Interviewer: A phenylalanine sits on a helix of our target, a bacterial acyl carrier protein, with methionines on either side.

The target sequence: MKPALTDLLREQFPSSTIPENTENLAIGSFAEWDSMAHFNFLMLVEENYDVRFSVEQMAELKSLAEIQHALSEMKVL

The starting antibody Fv: VH: QVQLVQSGAEVKKPGESVKVSCKASGYTADNSMDHWVRQAPGQGLEWMGWIVLFYDLIQYNEKFKGRVTITADKSTSTAYMELSSLRSEDTAVYYCARVSGRENYWGQGTTVTVSS VL: DIQMTQSPSSLSASVGDRVTITCKASQNVNKLLAWYQQKPGKAPKLLISSASRLQSGVPSRFSGSGSGTDFTLTISSLQPEDFATYFCQQKGNDPRTFGQGTKVEIK

How do they meet?

Designer: That residue, target F39, lies against heavy M33, V52, Y55 and L57. Numbering is sequential along each chain, and residues not labelled heavy or light are the target's. All structures and effects here are computed predictions, unconfirmed by experiment. Each round is compared with the reference, the best design so far.

Interviewer: What does light G92->F do?

Designer: It is expected to reduce affinity sharply. This CDR-L3 glycine has no stable contact, and with phenylalanine the antibody cannot be placed reliably, so contacts offer no explanation.

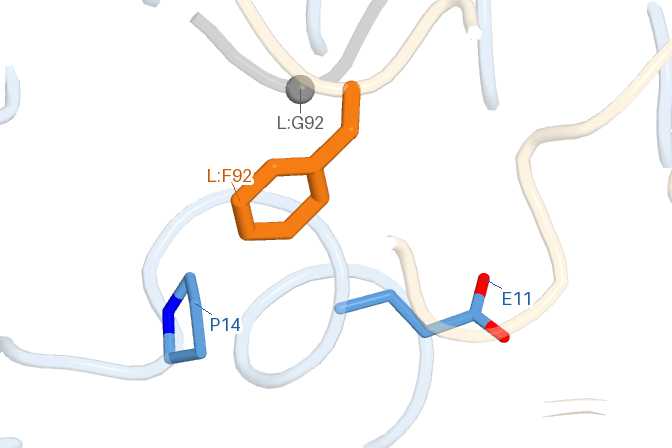
Light G92->F near target E11 and P14, with the old residue gray, the new orange and the target's blue. The close-ups each come from a single predicted structure, whose polar contacts are dashed; the text follows the consensus of the predictions, so the two can differ.

Interviewer: And heavy G101->L?

Designer: The modelled interaction gets much weaker. The CDR-H3 glycine grazes E46 and E47, and the variant has no dependable pose. Perhaps the loop needs glycine's small size or flexibility.

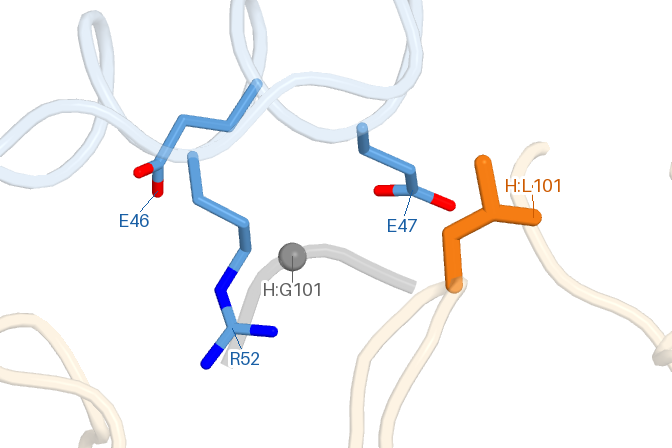
Heavy G101->L, laid onto the earlier pose, near target E46, E47 and R52.

Interviewer: What about heavy F54->Y + heavy Y55->L + light G92->F?

Designer: Predicted affinity falls. In CDR-H2, heavy Y54 still rests on V55, while heavy L55 meets F39 and M58 but lacks the hydroxyl that bonded to the V55 and A59 backbone. Light F92 reaches P14, and light K31 loses its hydrogen bond to E11. No single substitution can be blamed.

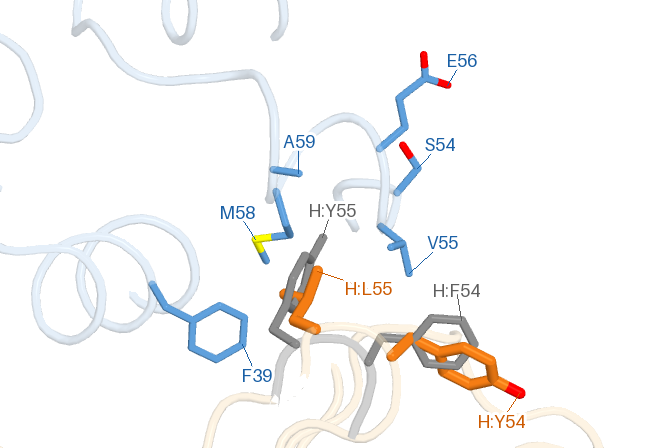
Heavy F54->Y + heavy Y55->L beside target F39, V55, M58 and A59.

Interviewer: And heavy L53->A + heavy F54->Y + heavy Y55->L?

Designer: This is expected to enhance affinity, and becomes the reference. Heavy 53 has no lasting contact either way, heavy Y54 stays on V55, heavy L55 leans on F39, and light N30 gains P14. The old tyrosine's hydrogen bonds are apparently dispensable. Relative to the previous round, alanine is added and light F92 omitted, and either could explain the difference.

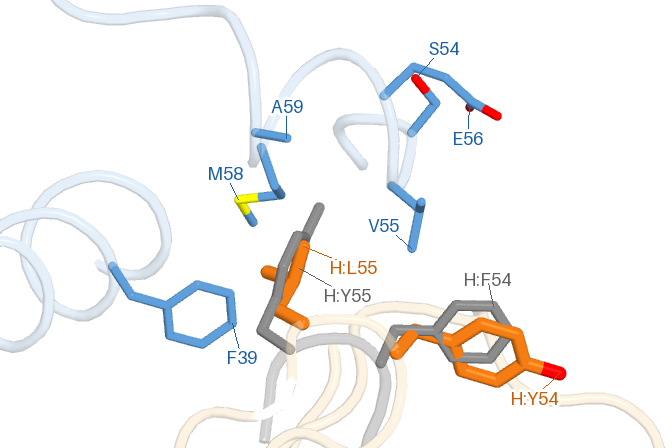
Heavy F54->Y + heavy Y55->L with target F39, V55, M58 and A59.

Interviewer: How does heavy L57->I + heavy S100->V + light N30->R fare?

Designer: Modelled affinity drops steeply, and the pose is uncertain. In the reference, heavy L57 covers M36 and F39, heavy S100 hydrogen-bonds to R52, and light N30 bonds to the R10 and E11 backbone. Replacing those short polar side chains may be costly.

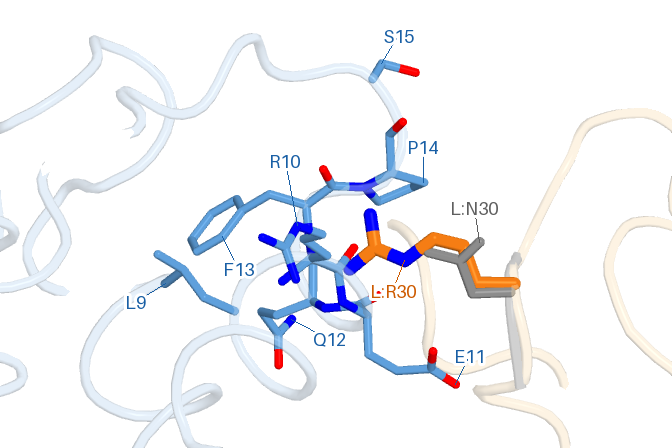
Light N30->R, laid onto the earlier pose, near target R10, E11 and P14.

Interviewer: And heavy I58->R + heavy G101->P + light L32->A?

Designer: The modelled interaction weakens greatly, with no reliable placement. Heavy I58 only brushes M36, whereas light L32, in CDR-L1, lies against E11 and L44. Alanine could leave a gap there, and proline could distort CDR-H3.

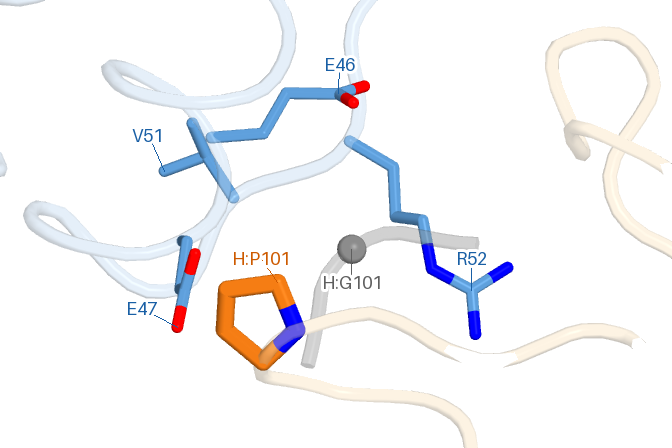
Heavy G101->P, laid onto the earlier pose, near target E46, E47, V51 and R52.

Interviewer: What of heavy L57->F + heavy Q59->S + light N28->S?

Designer: Predicted affinity is about unchanged, so the reference stays. Heavy F57 adds S35 to its M36 and F39 contacts, while the shorter heavy S59 nearly lets go of M36, possibly offsetting that. Light 28 skims P14 either way.

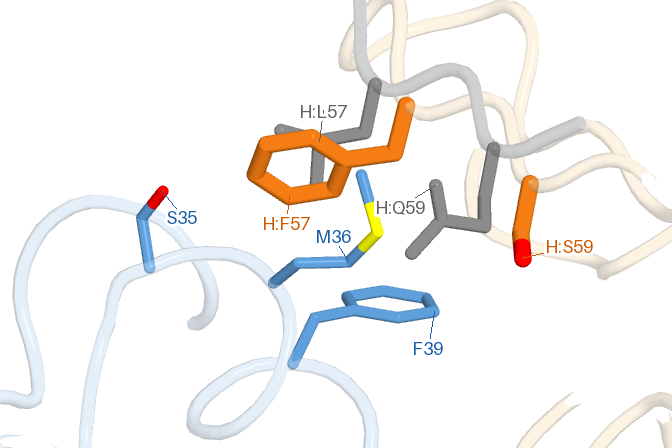
Heavy L57->F + heavy Q59->S beside target S35, M36 and F39.

Interviewer: And heavy Y54->L + light L32->F + light S49->K?

Designer: Together they are expected to reduce affinity greatly. They replace a ring on V55, a leucine on E11 and L44, and a framework serine hydrogen-bonded to E47. The larger light-chain residues might crowd the interface, but the pose is too uncertain to tell.

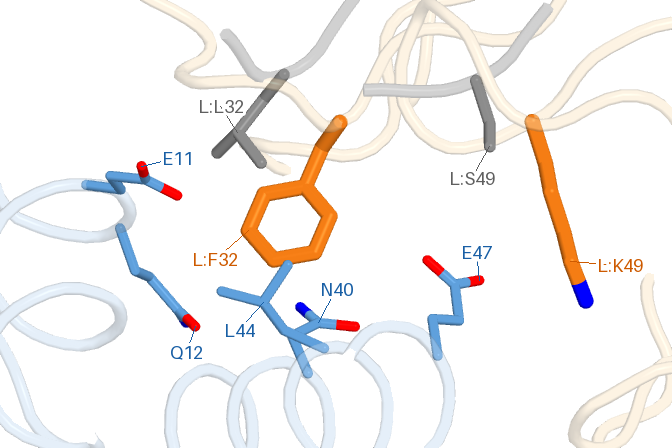
Light L32->F + light S49->K near target E11, L44 and E47.

Interviewer: What happens with heavy Y54->T + heavy L57->V + heavy G101->A?

Designer: The modelled interaction gets far weaker, without a trustworthy pose. Shorter side chains at heavy 54 and 57 may no longer reach V55, M36 and F39, though losing the glycine could also account for it.

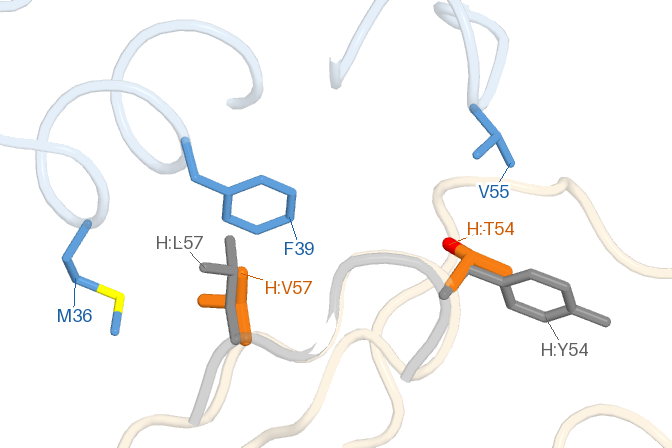
Heavy Y54->T + heavy L57->V near target M36, F39 and V55.

Interviewer: And heavy M33->W + heavy R102->I + light N30->T?

Designer: A large loss of affinity is predicted, and the placement is doubtful. Heavy M33, in CDR-H1, sits against F39 and M43, where tryptophan may be too bulky. Isoleucine cannot reproduce heavy R102's salt bridge to D50, and threonine may miss light N30's bonds to the target backbone.

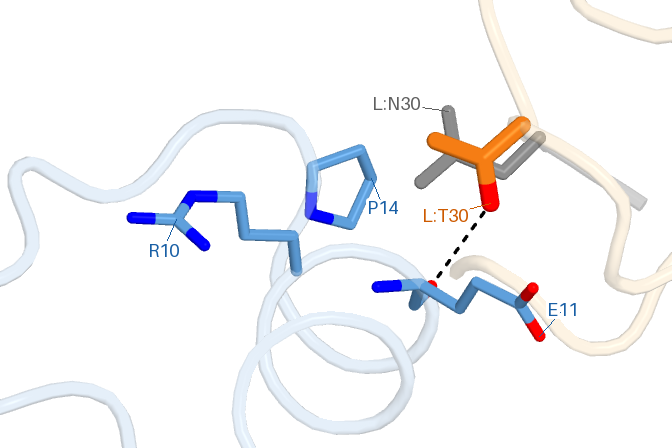
Light N30->T near target R10, E11 and P14.

Interviewer: What does light D94->V do?

Designer: The modelled interaction gets stronger, and valine joins the reference. Neither residue at this CDR-L3 position holds a target contact. Elsewhere, heavy N31 gains a hydrogen bond to R52 and light L32 reaches Q12, while heavy R102 loses some contact with E47 and N48. The effect looks indirect, perhaps from removing negative charge near an acidic target.

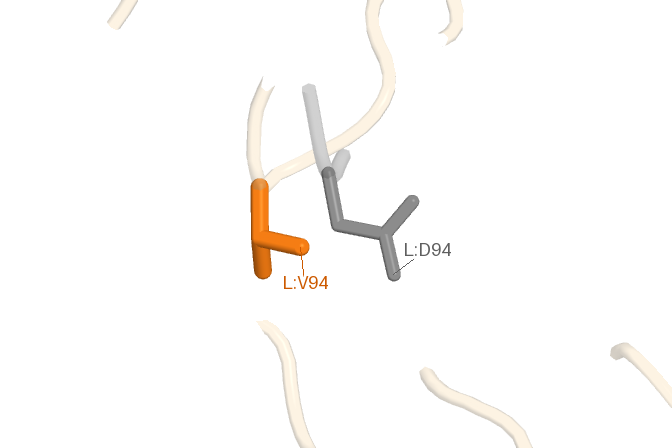
Light D94->V, with no target residue close enough to draw.

Interviewer: And heavy G101->D + light N28->R + light S49->R?

Designer: This is expected to reduce affinity sharply. Heavy D101 forms a salt bridge with R52, light R49 turns serine's hydrogen bond to E47 into another, and light R28 finds no partner. But the pose shifts, and contacts with V55 and the R10 backbone disappear. New charge pairs need not repay the cost of shedding water or rearranging loops.

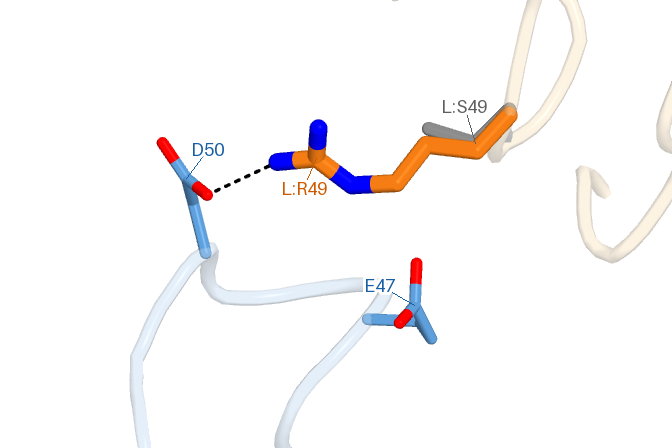
Light S49->R beside target E47 and D50, with the old binder laid onto the new pose.

Interviewer: What about light G92->F on this reference?

Designer: Predicted affinity falls steeply again. The glycine now grazes Q12 and P14, and phenylalanine alone still yields no convincing pose.

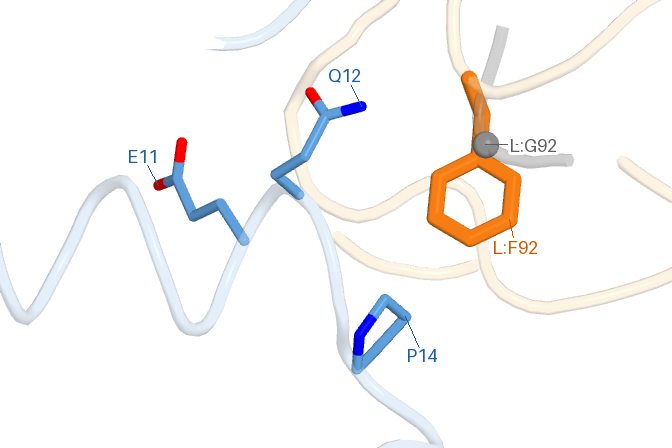
Light G92->F near target E11, Q12 and P14.

Interviewer: And heavy N104->M + light N28->H + light G92->F?

Designer: This combination is expected to enhance affinity, and becomes the reference. In a shifted pose, light F92 lies against E11 and L44, its backbone hydrogen-bonding to Q12. Light H28 trades a glancing P14 contact for packing and a hydrogen bond with E11, and heavy W50 gains F39 and M43. Heavy 104, in CDR-H3, has no stable contact before or after. The phenylalanine seems to depend on one or both companion substitutions.

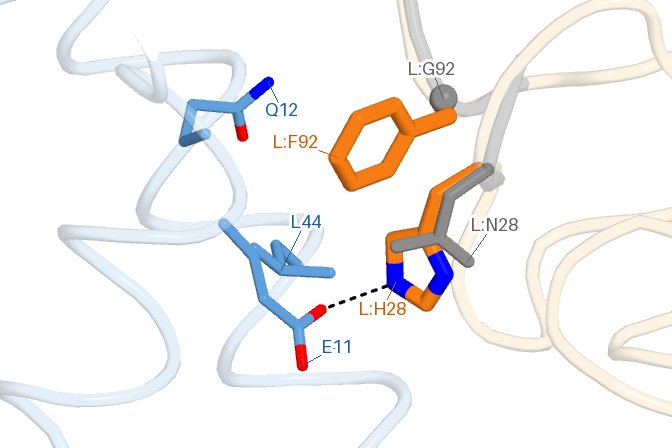
Light N28->H + light G92->F beside target E11, Q12 and L44, with the old binder laid onto the new pose.

Interviewer: How about heavy L57->D + heavy R102->L + light F92->L?

Designer: The modelled interaction becomes much weaker, and the pose unreliable. A charge replaces the leucine against F39, the D50 salt bridge becomes impossible, and the ring on E11 and L44 goes. Any of these could contribute.

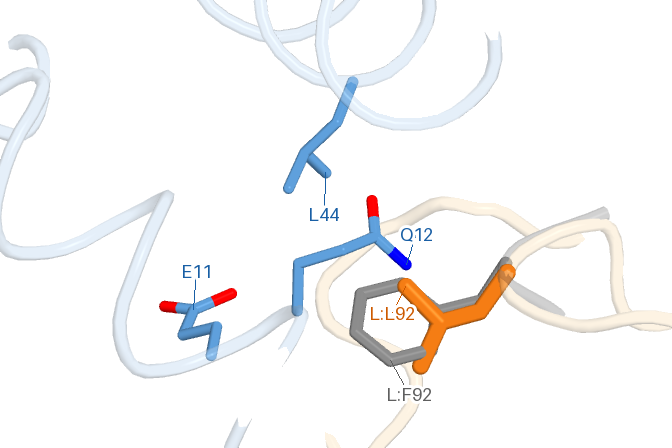
Light F92->L, laid onto the earlier pose, near target E11, Q12 and L44.

Interviewer: And light H28->Y?

Designer: Expected affinity holds about level, so histidine stays. Tyrosine likewise rests on E11 and hydrogen-bonds to it, suggesting either polar ring serves.

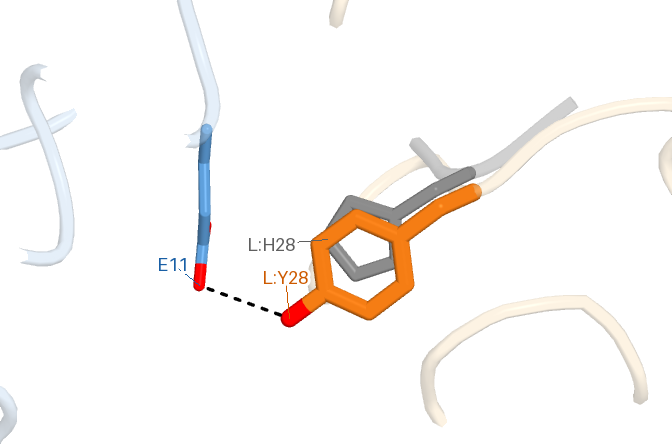
Light H28->Y beside target E11.

Interviewer: What of heavy L55->F + light F92->Y + light R96->Y?

Designer: The modelled interaction is about as strong, and the reference stands. Heavy F55 covers F39, M58 and A59 as leucine does. Light Y92 exchanges packing for hydrogen bonds to E11, while light Y96 loses arginine's bond to N40. Gains and losses may cancel.

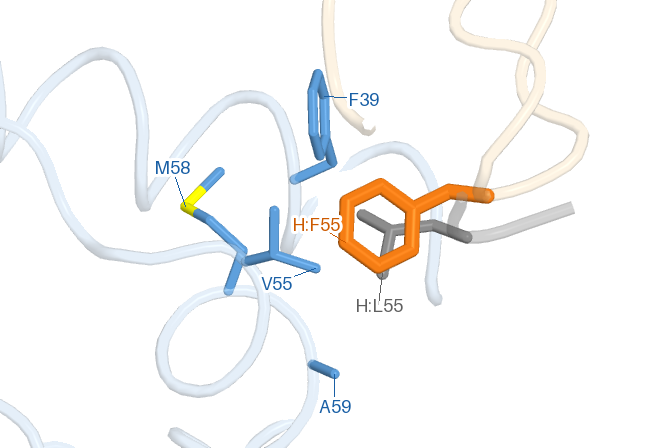
Heavy L55->F beside target F39, V55, M58 and A59.

Interviewer: Which design is best overall?

Designer: The one carrying heavy L53->A + heavy F54->Y + heavy Y55->L + heavy N104->M + light N28->H + light G92->F + light D94->V. Its interface is confidently predicted, and its modelled interaction is far stronger than the start's.

Its sequence: VH: QVQLVQSGAEVKKPGESVKVSCKASGYTADNSMDHWVRQAPGQGLEWMGWIVAYLDLIQYNEKFKGRVTITADKSTSTAYMELSSLRSEDTAVYYCARVSGREMYWGQGTTVTVSS VL: DIQMTQSPSSLSASVGDRVTITCKASQHVNKLLAWYQQKPGKAPKLLISSASRLQSGVPSRFSGSGSGTDFTLTISSLQPEDFATYFCQQKFNVPRTFGQGTKVEIK

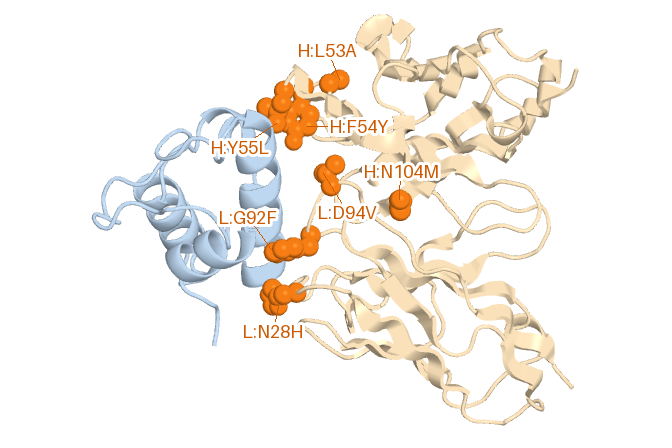
The final complex, with the target pale blue, the binder pale orange and the changed side chains as orange spheres.

Interviewer: So what does this target want?

Designer: The predictions favor hydrophobic cover around F39, from heavy M33, W50, V52, L55 and L57, with a ring at heavy 54 against V55. Phenylalanine appears tolerated at heavy 55 and 57. Around E11 and L44, they favor histidine or tyrosine at light 28, light N30 and L32, and an aromatic at light 92, though that ring is favored only in combination. Heavy R102 and light R53 supply positive charge to the acidic patch of E47 and D50, and valine is preferred to aspartate at light 94.

They disfavor replacing heavy G101, since every variant doing so fares far worse. Less certainly, because these substitutions come in groups, they argue against long basic residues at light 49, beta-branched or acidic residues at heavy 57, and removing the charge at heavy 102.